# Shaping a nanobody against a polyketide cyclase/dehydrase

The target is a polyketide cyclase/dehydrase from Nocardiaceae, possibly one domain of the full protein.

Target sequence: MATPITVEQSRAIPIARRQAFDVTLPIPLTAIFSRRYALLPPIKQVRGQDGIWSRVGQSRTVVTTDGGTMRELLTVVDAPHSFSYRLSDITGPMRPLVDSIDGTWEFVPHGTGTMITWRWTLHSRALGALVMPLITSMWRGYARQALELLSAQLLMPESTEHTPD

Starting nanobody: QVQLQESGGGLVQAGGSLRLSCAASGNTRDFRTAGWYRQAPGKEREFVAAIWVLGATSYADSVKGRFTISRDNAKNTVYLQMNSLKPEDTAVYYCASISGRYWGQGTQVTVSS

Folding the sequences together gives this model.
């Protein structure tokens, strides 16, 4: 069986760790996963979420614009340090490649701000192991975009009017 | 430290509308995610709606299509437009951060049949 592959992306953001954590955990996935990167689709919607995303044991179905789905289970909430989840029951284009994914968001003090790290550990199927370097390369670009959008959500420019769309 | 002040509650007939406002003051950089919760007598507090600084929103299923959350970042103010009100919407409405760290005093909304 193929060894799980870990990939991560980070961004330093000038905001206190507690605030970064508090905004990031409950944020609608469509707010930060709104752009395609190469073959990786944006998130279209979330189904079956009961209330705000905040507590261990909550689950939801994530739907991507290519019609893929995956079941997300919130497995760890260690405020303000980290939260973790597991993606399983994967359908669509990724199904033959990946069995499950463990995800973690970490929030580490960095100067007067926070280093936010998003990490995936992918448990590939046999066919997926052959293309894992391509998947992880694309994922790093996808995660960079997501962290850019998250940074915009975390910051409120005082001198520039920022109106909701 | 953020202070939150709600306004706009009151008594309204079923089918009517109300607009709640929440003005934030103090260190408003600590209040980036804003939301509304409500608590009816004898019930647990429940999530109603939230808005992020760039306009992403989330709603409880019970209010989708009837309530609209919005914000004016220049005024550090968040609004909840409540349309098609039902007696079941009767509650104290609280402005809060999504984390639950900052809360207003609450404003009463009463919907009569």
């Amino acid at each position: 069986m193929a060894t799980p592959i870990t990939v991560e992306q980070s961004r330093a953001i000038p905001i206190a760790r507690r605030q970064a954590f508090d905004v990031t955990l409950p944020i609608p996935l469509t707010a930060i996963f709104s752009r395609r990167y190469a073959l990786l689709p944006p998130i279209k919607q979330v189904r079956g979420q009961d209330g705000i995303w905040s507590r261990v044991g909550q689950s939801r179905t994530v739907v991507t614009t290519d019609g893929g789905t995956m079941r997300e289970l919130l497995t760890v909430v260690d405020a303000p340090h980290s939260f973790s989840y597991r993606l399983s029951d994967i359908t669509g284009p990724m199904r033959p490649l990946v069995d499950s994914i463990d995800g973690t968001w970490e929030f580490v003090p960095h100067g007067t701000g926070t280093m936010i790290t998003w990490r995936w550990t992918l448990h590939s199927r046999a066919l997926g192991a052959l293309v894992m370097p391509l998947i992880t390369s694309m994922w790093r670009g996808y995660a960079r975009q997501a962290l850019e959008l998250l940074s915009a959500q975390l910051l409120m420019p005082e001198s520039t009017e920022h109106t909701p769309d | 430290q953020v202070q939150l002040q709600e306004s706009g509650g009151g008594l309204v007939q079923a089918g009517g509308s109300l607009r709640l406002s929440c003005a934030a003051s103090g260190n408003t950089r600590d209040f980036r995610t804003a939301g509304w919760y409500r608590q009816a007598p004898g019930k647990e507090r429940e999530f109603v709606a939230a808005i992020w600084v760039l306009g992403a929103t989330s709603y409880a299923d019970s209010v989708k299509g009837r309530f609209t959350i919005s914000r004016d970042n220049a005024k550090n103010t968040v609004y909840l437009q409540m349309n098609s009100l039902k007696p079941e919407d009767t509650a104290v409405y609280y402005c809060a951060s999504i984390s639950g760290r900052y809360w207003g005093q609450g404003t009463q909304v009463t919907v009569s049949s």

The site spans helices and loops. It combines nonpolar target residues (I15, V23, P26, I27, P28, I52, M156) with polar and charged ones (R18, Q19, D22, Q153). Numbering is sequential along each chain.

All structures and binding effects here are computed and would need to be checked by experiment. Each trial alters the baseline, the best design so far, beginning with the starting nanobody. Residues belong to the binder unless identified as the target's.

## Trial 1: G55E and I98F

In which direction do G55E and I98F shift predicted affinity?

Result: Downward; affinity likely drops sharply. In CDR3, I98 rests against target P26 and I52, while G55 in CDR2 has no lasting contact. The variant cannot be placed reliably. Phenylalanine may be too bulky for that nonpolar patch, but the new glutamate could also be responsible.

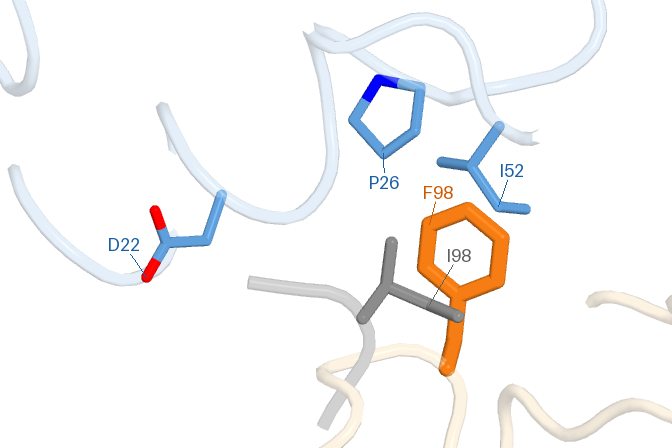
I98F is shown with the old side chain in gray, the new one in orange, and target D22, P26 and I52 in blue. Only one of the repeated predictions is pictured each time, with dashes for its possible hydrogen bonds; the text goes by what most predictions agree on, which may be fewer bonds.

## Trial 2: D30E and A56E

Evaluate D30E with A56E: better binder, worse binder, or equivalent?

Result: A far worse binder, as modelled. In CDR1, D30 hydrogen-bonds to target Q19, which the longer E30 only grazes. E56 packs against target A31, where alanine made slight contact. The pose shifts: R32 gains a hydrogen bond to the target M156 backbone but leaves target I15, and W52 loses its bond to the target V23 backbone.

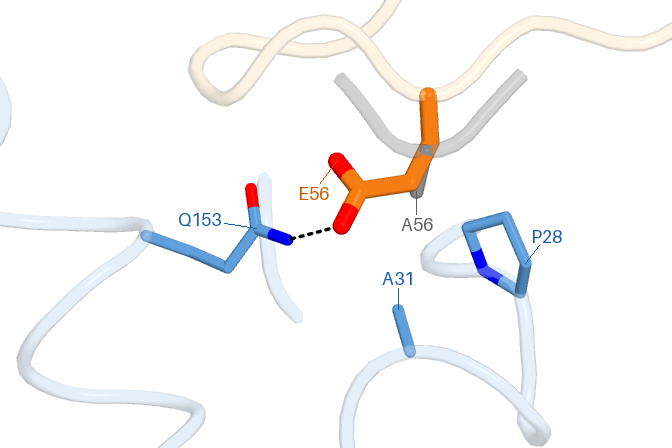
A56E is shown with target P28, A31 and Q153.

## Trial 3: W52F, V53R and S58N

Are W52F, V53R and S58N deleterious to binding?

Result: Yes, they are predicted to be strongly deleterious. W52 covers target P26, I27 and P28 and bonds to the target V23 backbone. V53 lies against target M156, and S58 brushes target I52. No dependable pose emerges. A long, charged arginine may suit the methionine poorly, though no substitution is tested alone.

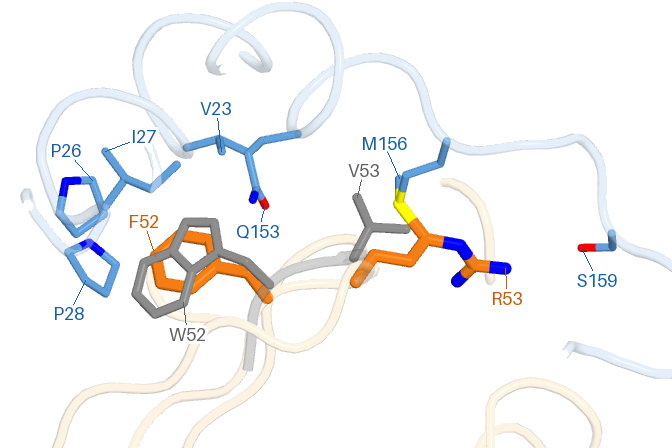
W52F and V53R are shown with target V23, P26, I27, P28 and M156.

## Trial 4: W52Q and S58W

Is the W52Q, S58W variant going to bind worse?

Result: Yes, it is expected to bind far worse, and its placement is uncertain. Glutamine removes the aromatic face that covers the target's P26–P28 stretch, a plausible cost. Tryptophan also adds bulk where S58 scarcely meets target I52.

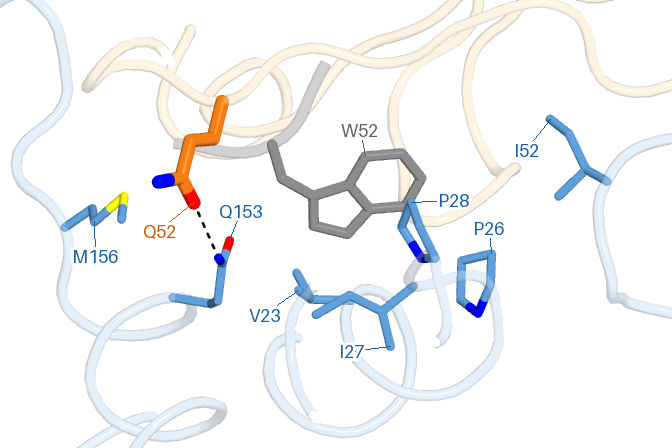
W52Q is shown with target V23, P26, I27 and P28.

## Trial 5: G55Q and S58R

Might G55Q and S58R make this a weaker binder?

Result: Yes, a weaker binder is predicted. Position 55 still lacks a steady partner. Unlike serine, R58 packs against target Q49 and hydrogen-bonds to the backbone of target Q49 and G51. R32 gains contact with target V23, while the R29 backbone loses its bond to target Q19. Added contacts evidently do not guarantee improvement.

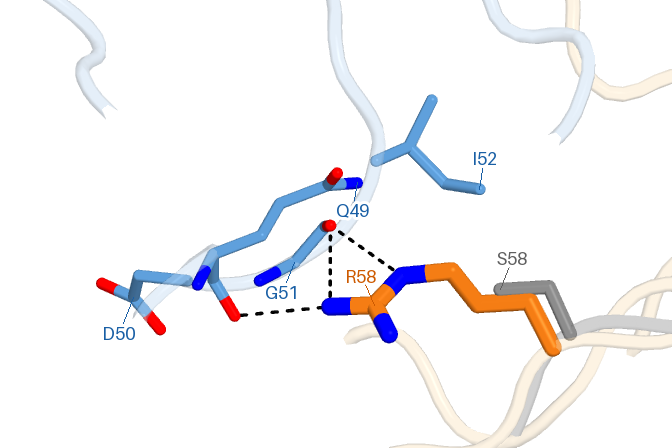
S58R is shown with target Q49, D50, G51 and I52.

## Trial 6: L54F and I98E

Which way do L54F and I98E move affinity?

Result: Downward; predicted affinity falls steeply, with no reliable pose. L54 normally sits against target A152 and Q153, where a rigid ring may fit badly. I98E brings charge to a position facing nonpolar target P26 and I52. Either could account for the loss.

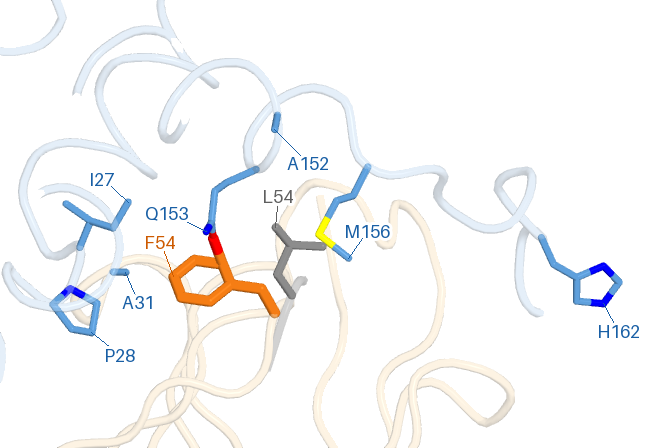
L54F is shown with target A31, A152, Q153 and M156.

## Trial 7: I98R and R101D

Do I98R and R101D give a better, worse or equivalent binder?

Result: A far worse one is predicted, and its pose is unresolved. R101 lies near the like-charged target R18 but forms a salt bridge with target D22. Reversing its charge probably trades that bridge for repulsion, while R98 puts charge at a nonpolar contact.

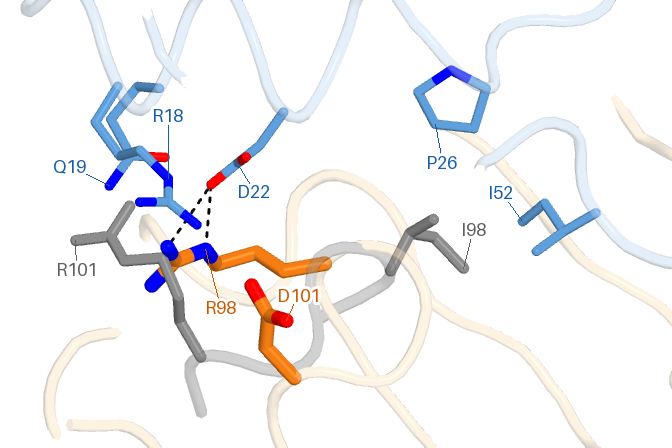
I98R and R101D are shown with target R18, D22, P26 and I52.

## Trial 8: L54N and I98V

Is L54N with I98V harmful to binding?

Result: Yes, the computed harm is large, and no convincing complex forms. Asparagine makes the contact with target A152 and Q153 polar, and valine shortens the side chain reaching target P26 and I52. Both may weaken hydrophobic packing.

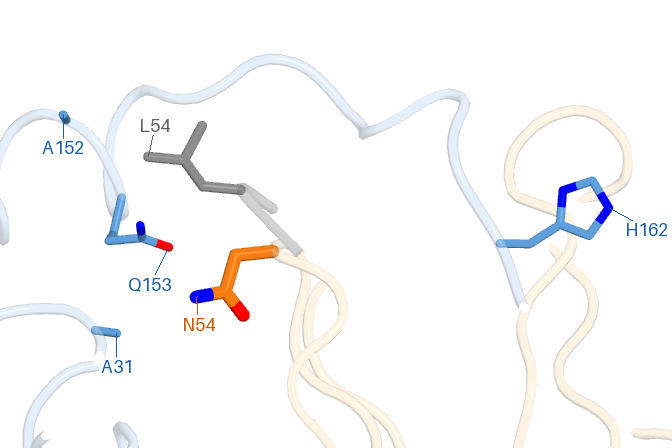
L54N is shown with target A31, A152 and Q153.

## Trial 9: R29Y and T33P

Will the R29Y, T33P variant bind worse?

Result: No, it is predicted to bind better. R29 bonds to target Q19 through its own backbone, whereas Y29 packs against target I15 and Q19 and hydrogen-bonds to the target L154 backbone. P33 settles onto target V23, which threonine hardly reaches. Closer CDR1 packing seems to outweigh R32 leaving target I15. Both substitutions enter the baseline.

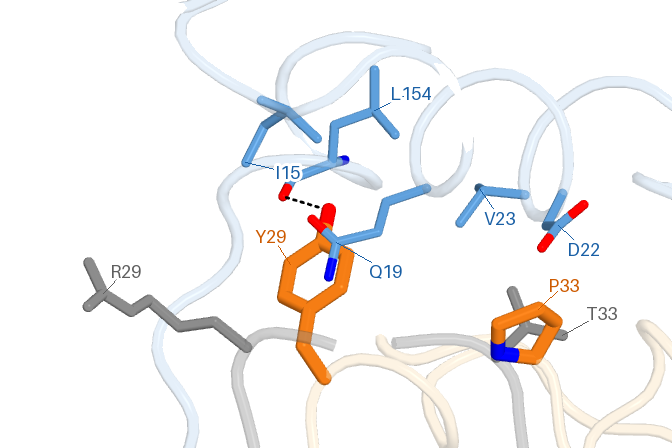
R29Y and T33P are shown with target I15, Q19, V23 and L154.

## Trial 10: Y29M, A50F and L54S

Would Y29M, A50F and L54S weaken the binder?

Result: Yes, modelled binding is much weaker, with no trustworthy pose. Methionine lacks the ring and hydroxyl of Y29, and serine offers target A152 and Q153 less surface than leucine. Phenylalanine might also crowd target I52, which A50 just skims.

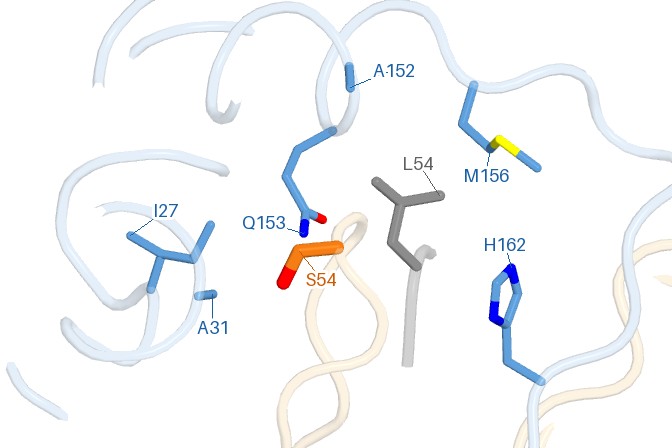
L54S is shown with target A152, Q153 and M156, with the variant laid onto the earlier design's pose.

## Trial 11: I51Y, L54G and T57N

In which direction do I51Y, L54G and T57N shift affinity?

Result: Downward; affinity likely drops greatly. G54 gives up packing against target A152 and Q153, and N57 loses threonine's contact with target P164. Position 51 merely brushes target E161 instead of P164. The binder moves, and although the V53 backbone gains a hydrogen bond to target Q153, R32 and W52 lose theirs to the target backbone.

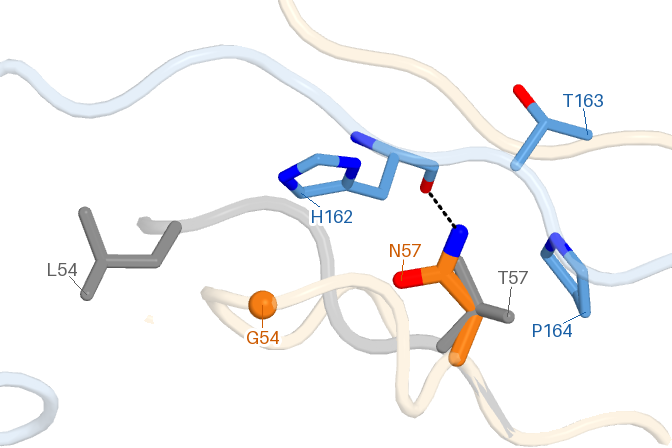
L54G and T57N are shown with target H162, T163 and P164, with the old binder laid onto the new pose.

## Trial 12: D30F, T57S and I98P

Evaluate D30F, T57S and I98P: better, worse, or equivalent?

Result: Far worse in predicted binding. F30 packs against target Q19, which D30 only grazes in this baseline. S57 leaves target P164 and skims target P28, while P98 still meets target P26 and I52. These contacts do not explain so large a loss.

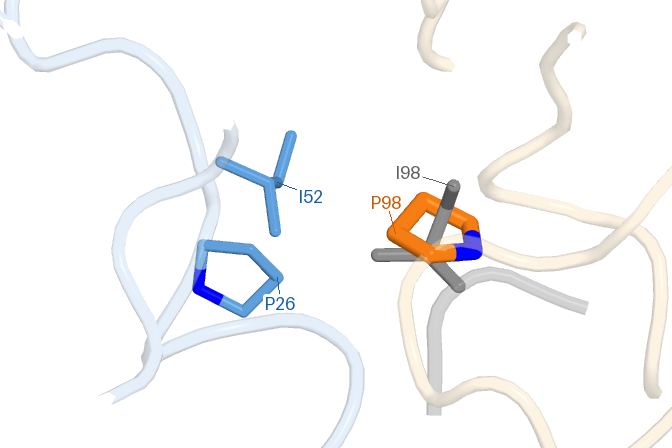
I98P is shown with target P26 and I52.

## Trial 13: W52F and S58E

Is W52F with S58E deleterious?

Result: Yes, severely so in the prediction, which yields no reliable pose. Phenylalanine stays aromatic but cannot donate tryptophan's hydrogen bond to target V23. Glutamate adds charge where S58 lightly touches target Q49 and I52. Their effects cannot be separated.

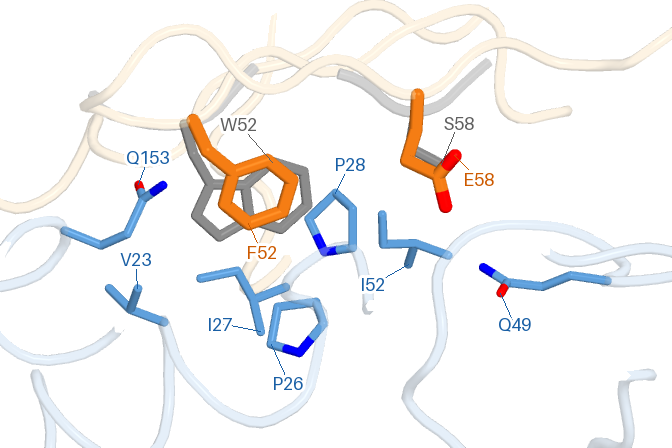
W52F and S58E are shown with target V23, P26, P28, Q49 and I52.

## Trial 14: Y29F and R32Y

Is the Y29F, R32Y variant going to bind worse?

Result: No, it is expected to bind about equally. Both positions lose hydrogen bonds to the target L154 backbone. However, F29 keeps a ring against target I15 and meets target M156, previously a partner of R32, while the Y32 backbone bonds to target Q19. These exchanges may cancel out. The baseline is unchanged.

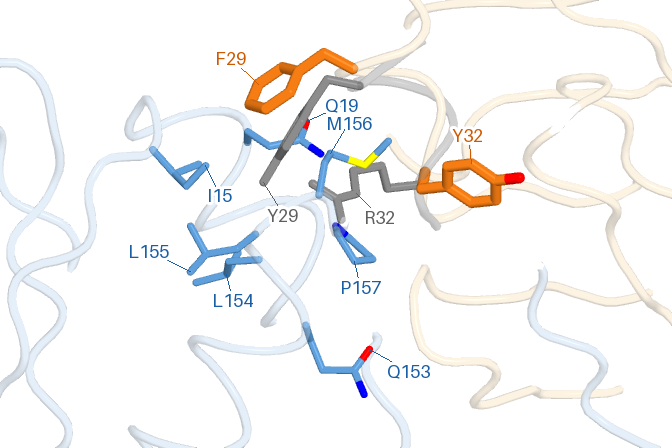
Y29F and R32Y are shown with target I15, Q19, L154 and M156.

## Trial 15: Y29T, A50I and W52F

Might Y29T, A50I and W52F make a weaker binder?

Result: Yes, a far weaker one is predicted, with uncertain placement. Threonine is probably too short to replace tyrosine against target I15 and Q19. A50I adds bulk near target I52, and W52F shrinks the ring over target P26–P28, so the cause remains open.

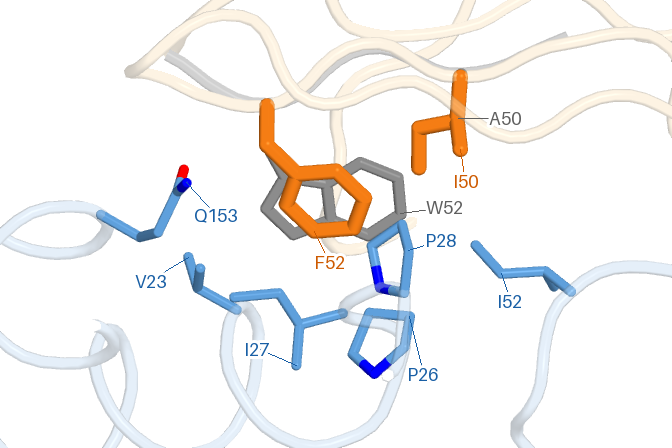
W52F and A50I are shown with target V23, P26, P28 and I52.

## Trial 16: P33N, W52F and V53N

Which way do P33N, W52F and V53N shift affinity?

Result: Upward; predicted affinity rises. N33 keeps the contact with target V23. F52 packs against that valine instead of bonding to it and still covers target P26–P28. N53 trades packing against target Q153 and M156 for hydrogen bonds to the backbone of target Q153 and L155.

The pose shifts, costing R32 its bond to target L154, and I98 and R101 their packing against target P26 and R18, respectively. Since earlier W52F variants fare badly, its companions probably matter. All three substitutions enter the baseline.

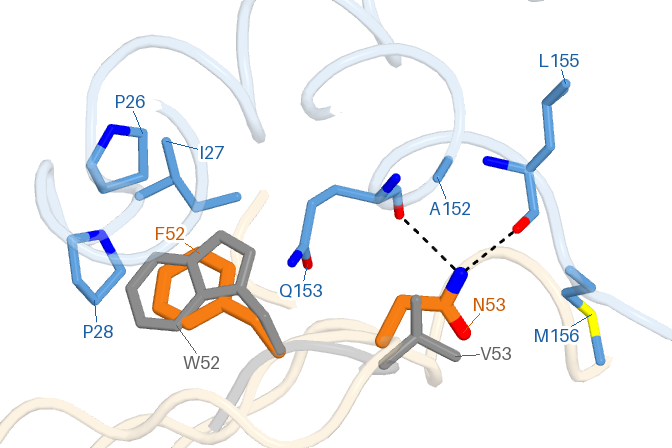
W52F and V53N are shown with target P26, I27, P28, Q153 and L155.

## Trial 17: Y29R, R32L and N53V

Do Y29R, R32L and N53V give a better, worse or equivalent binder?

Result: A far worse binder, as computed. R29 and L32 only brush target Q19, giving up tyrosine's packing and hydrogen bond and R32's contact with target M156. V53 packs against target Q153 and M156 but lacks asparagine's bonds. The shifted pose brings L54, I98 and R101 against target M156, P26 and R18, respectively, apparently without compensating.

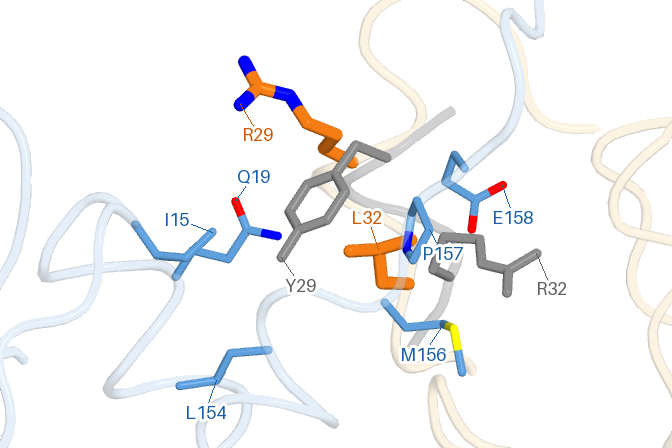
Y29R and R32L are shown with target I15, Q19, L154 and M156.

## The best design

The trial 16 design is best overall and is predicted to bind far better than the start. Its net substitutions are R29Y, T33N, W52F and V53N.

Final sequence: QVQLQESGGGLVQAGGSLRLSCAASGNTYDFRNAGWYRQAPGKEREFVAAIFNLGATSYADSVKGRFTISRDNAKNTVYLQMNSLKPEDTAVYYCASISGRYWGQGTQVTVSS

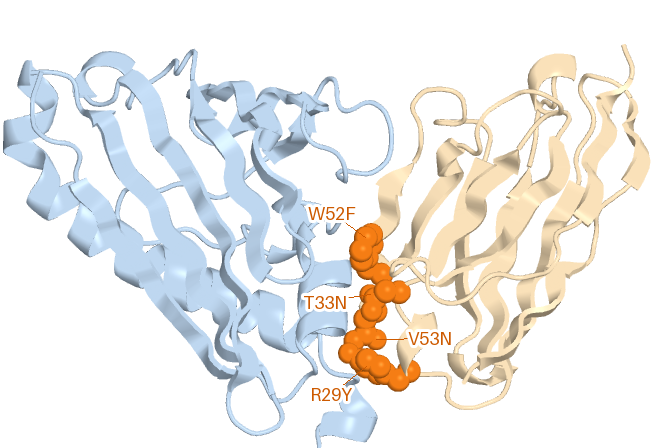
The final complex shows the target in pale blue, the binder in pale orange, and side chains that differ from the start as orange spheres.

## What this target wants

The predictions favor aromatic rings at binder position 29, against target I15 and M156, and at position 52, over target V23 and P26–P28. They favor an asparagine at 53 that bonds to the target backbone and a leucine at 54 against target A152 and Q153. In support, D30 bonds to target Q19, N33 meets target V23, framework F47 covers target G51 and I52, and R101 pairs with target D22.

Because substitutions always come in groups, each preference is an inference. The predictions argue against removing either ring, replacing L54 or I98, or reversing the charge of R101, and no variant altering D30, A50, G55 or S58 improves. Phenylalanine at 52 is favored only alongside N33 and N53, so those residues are best carried together.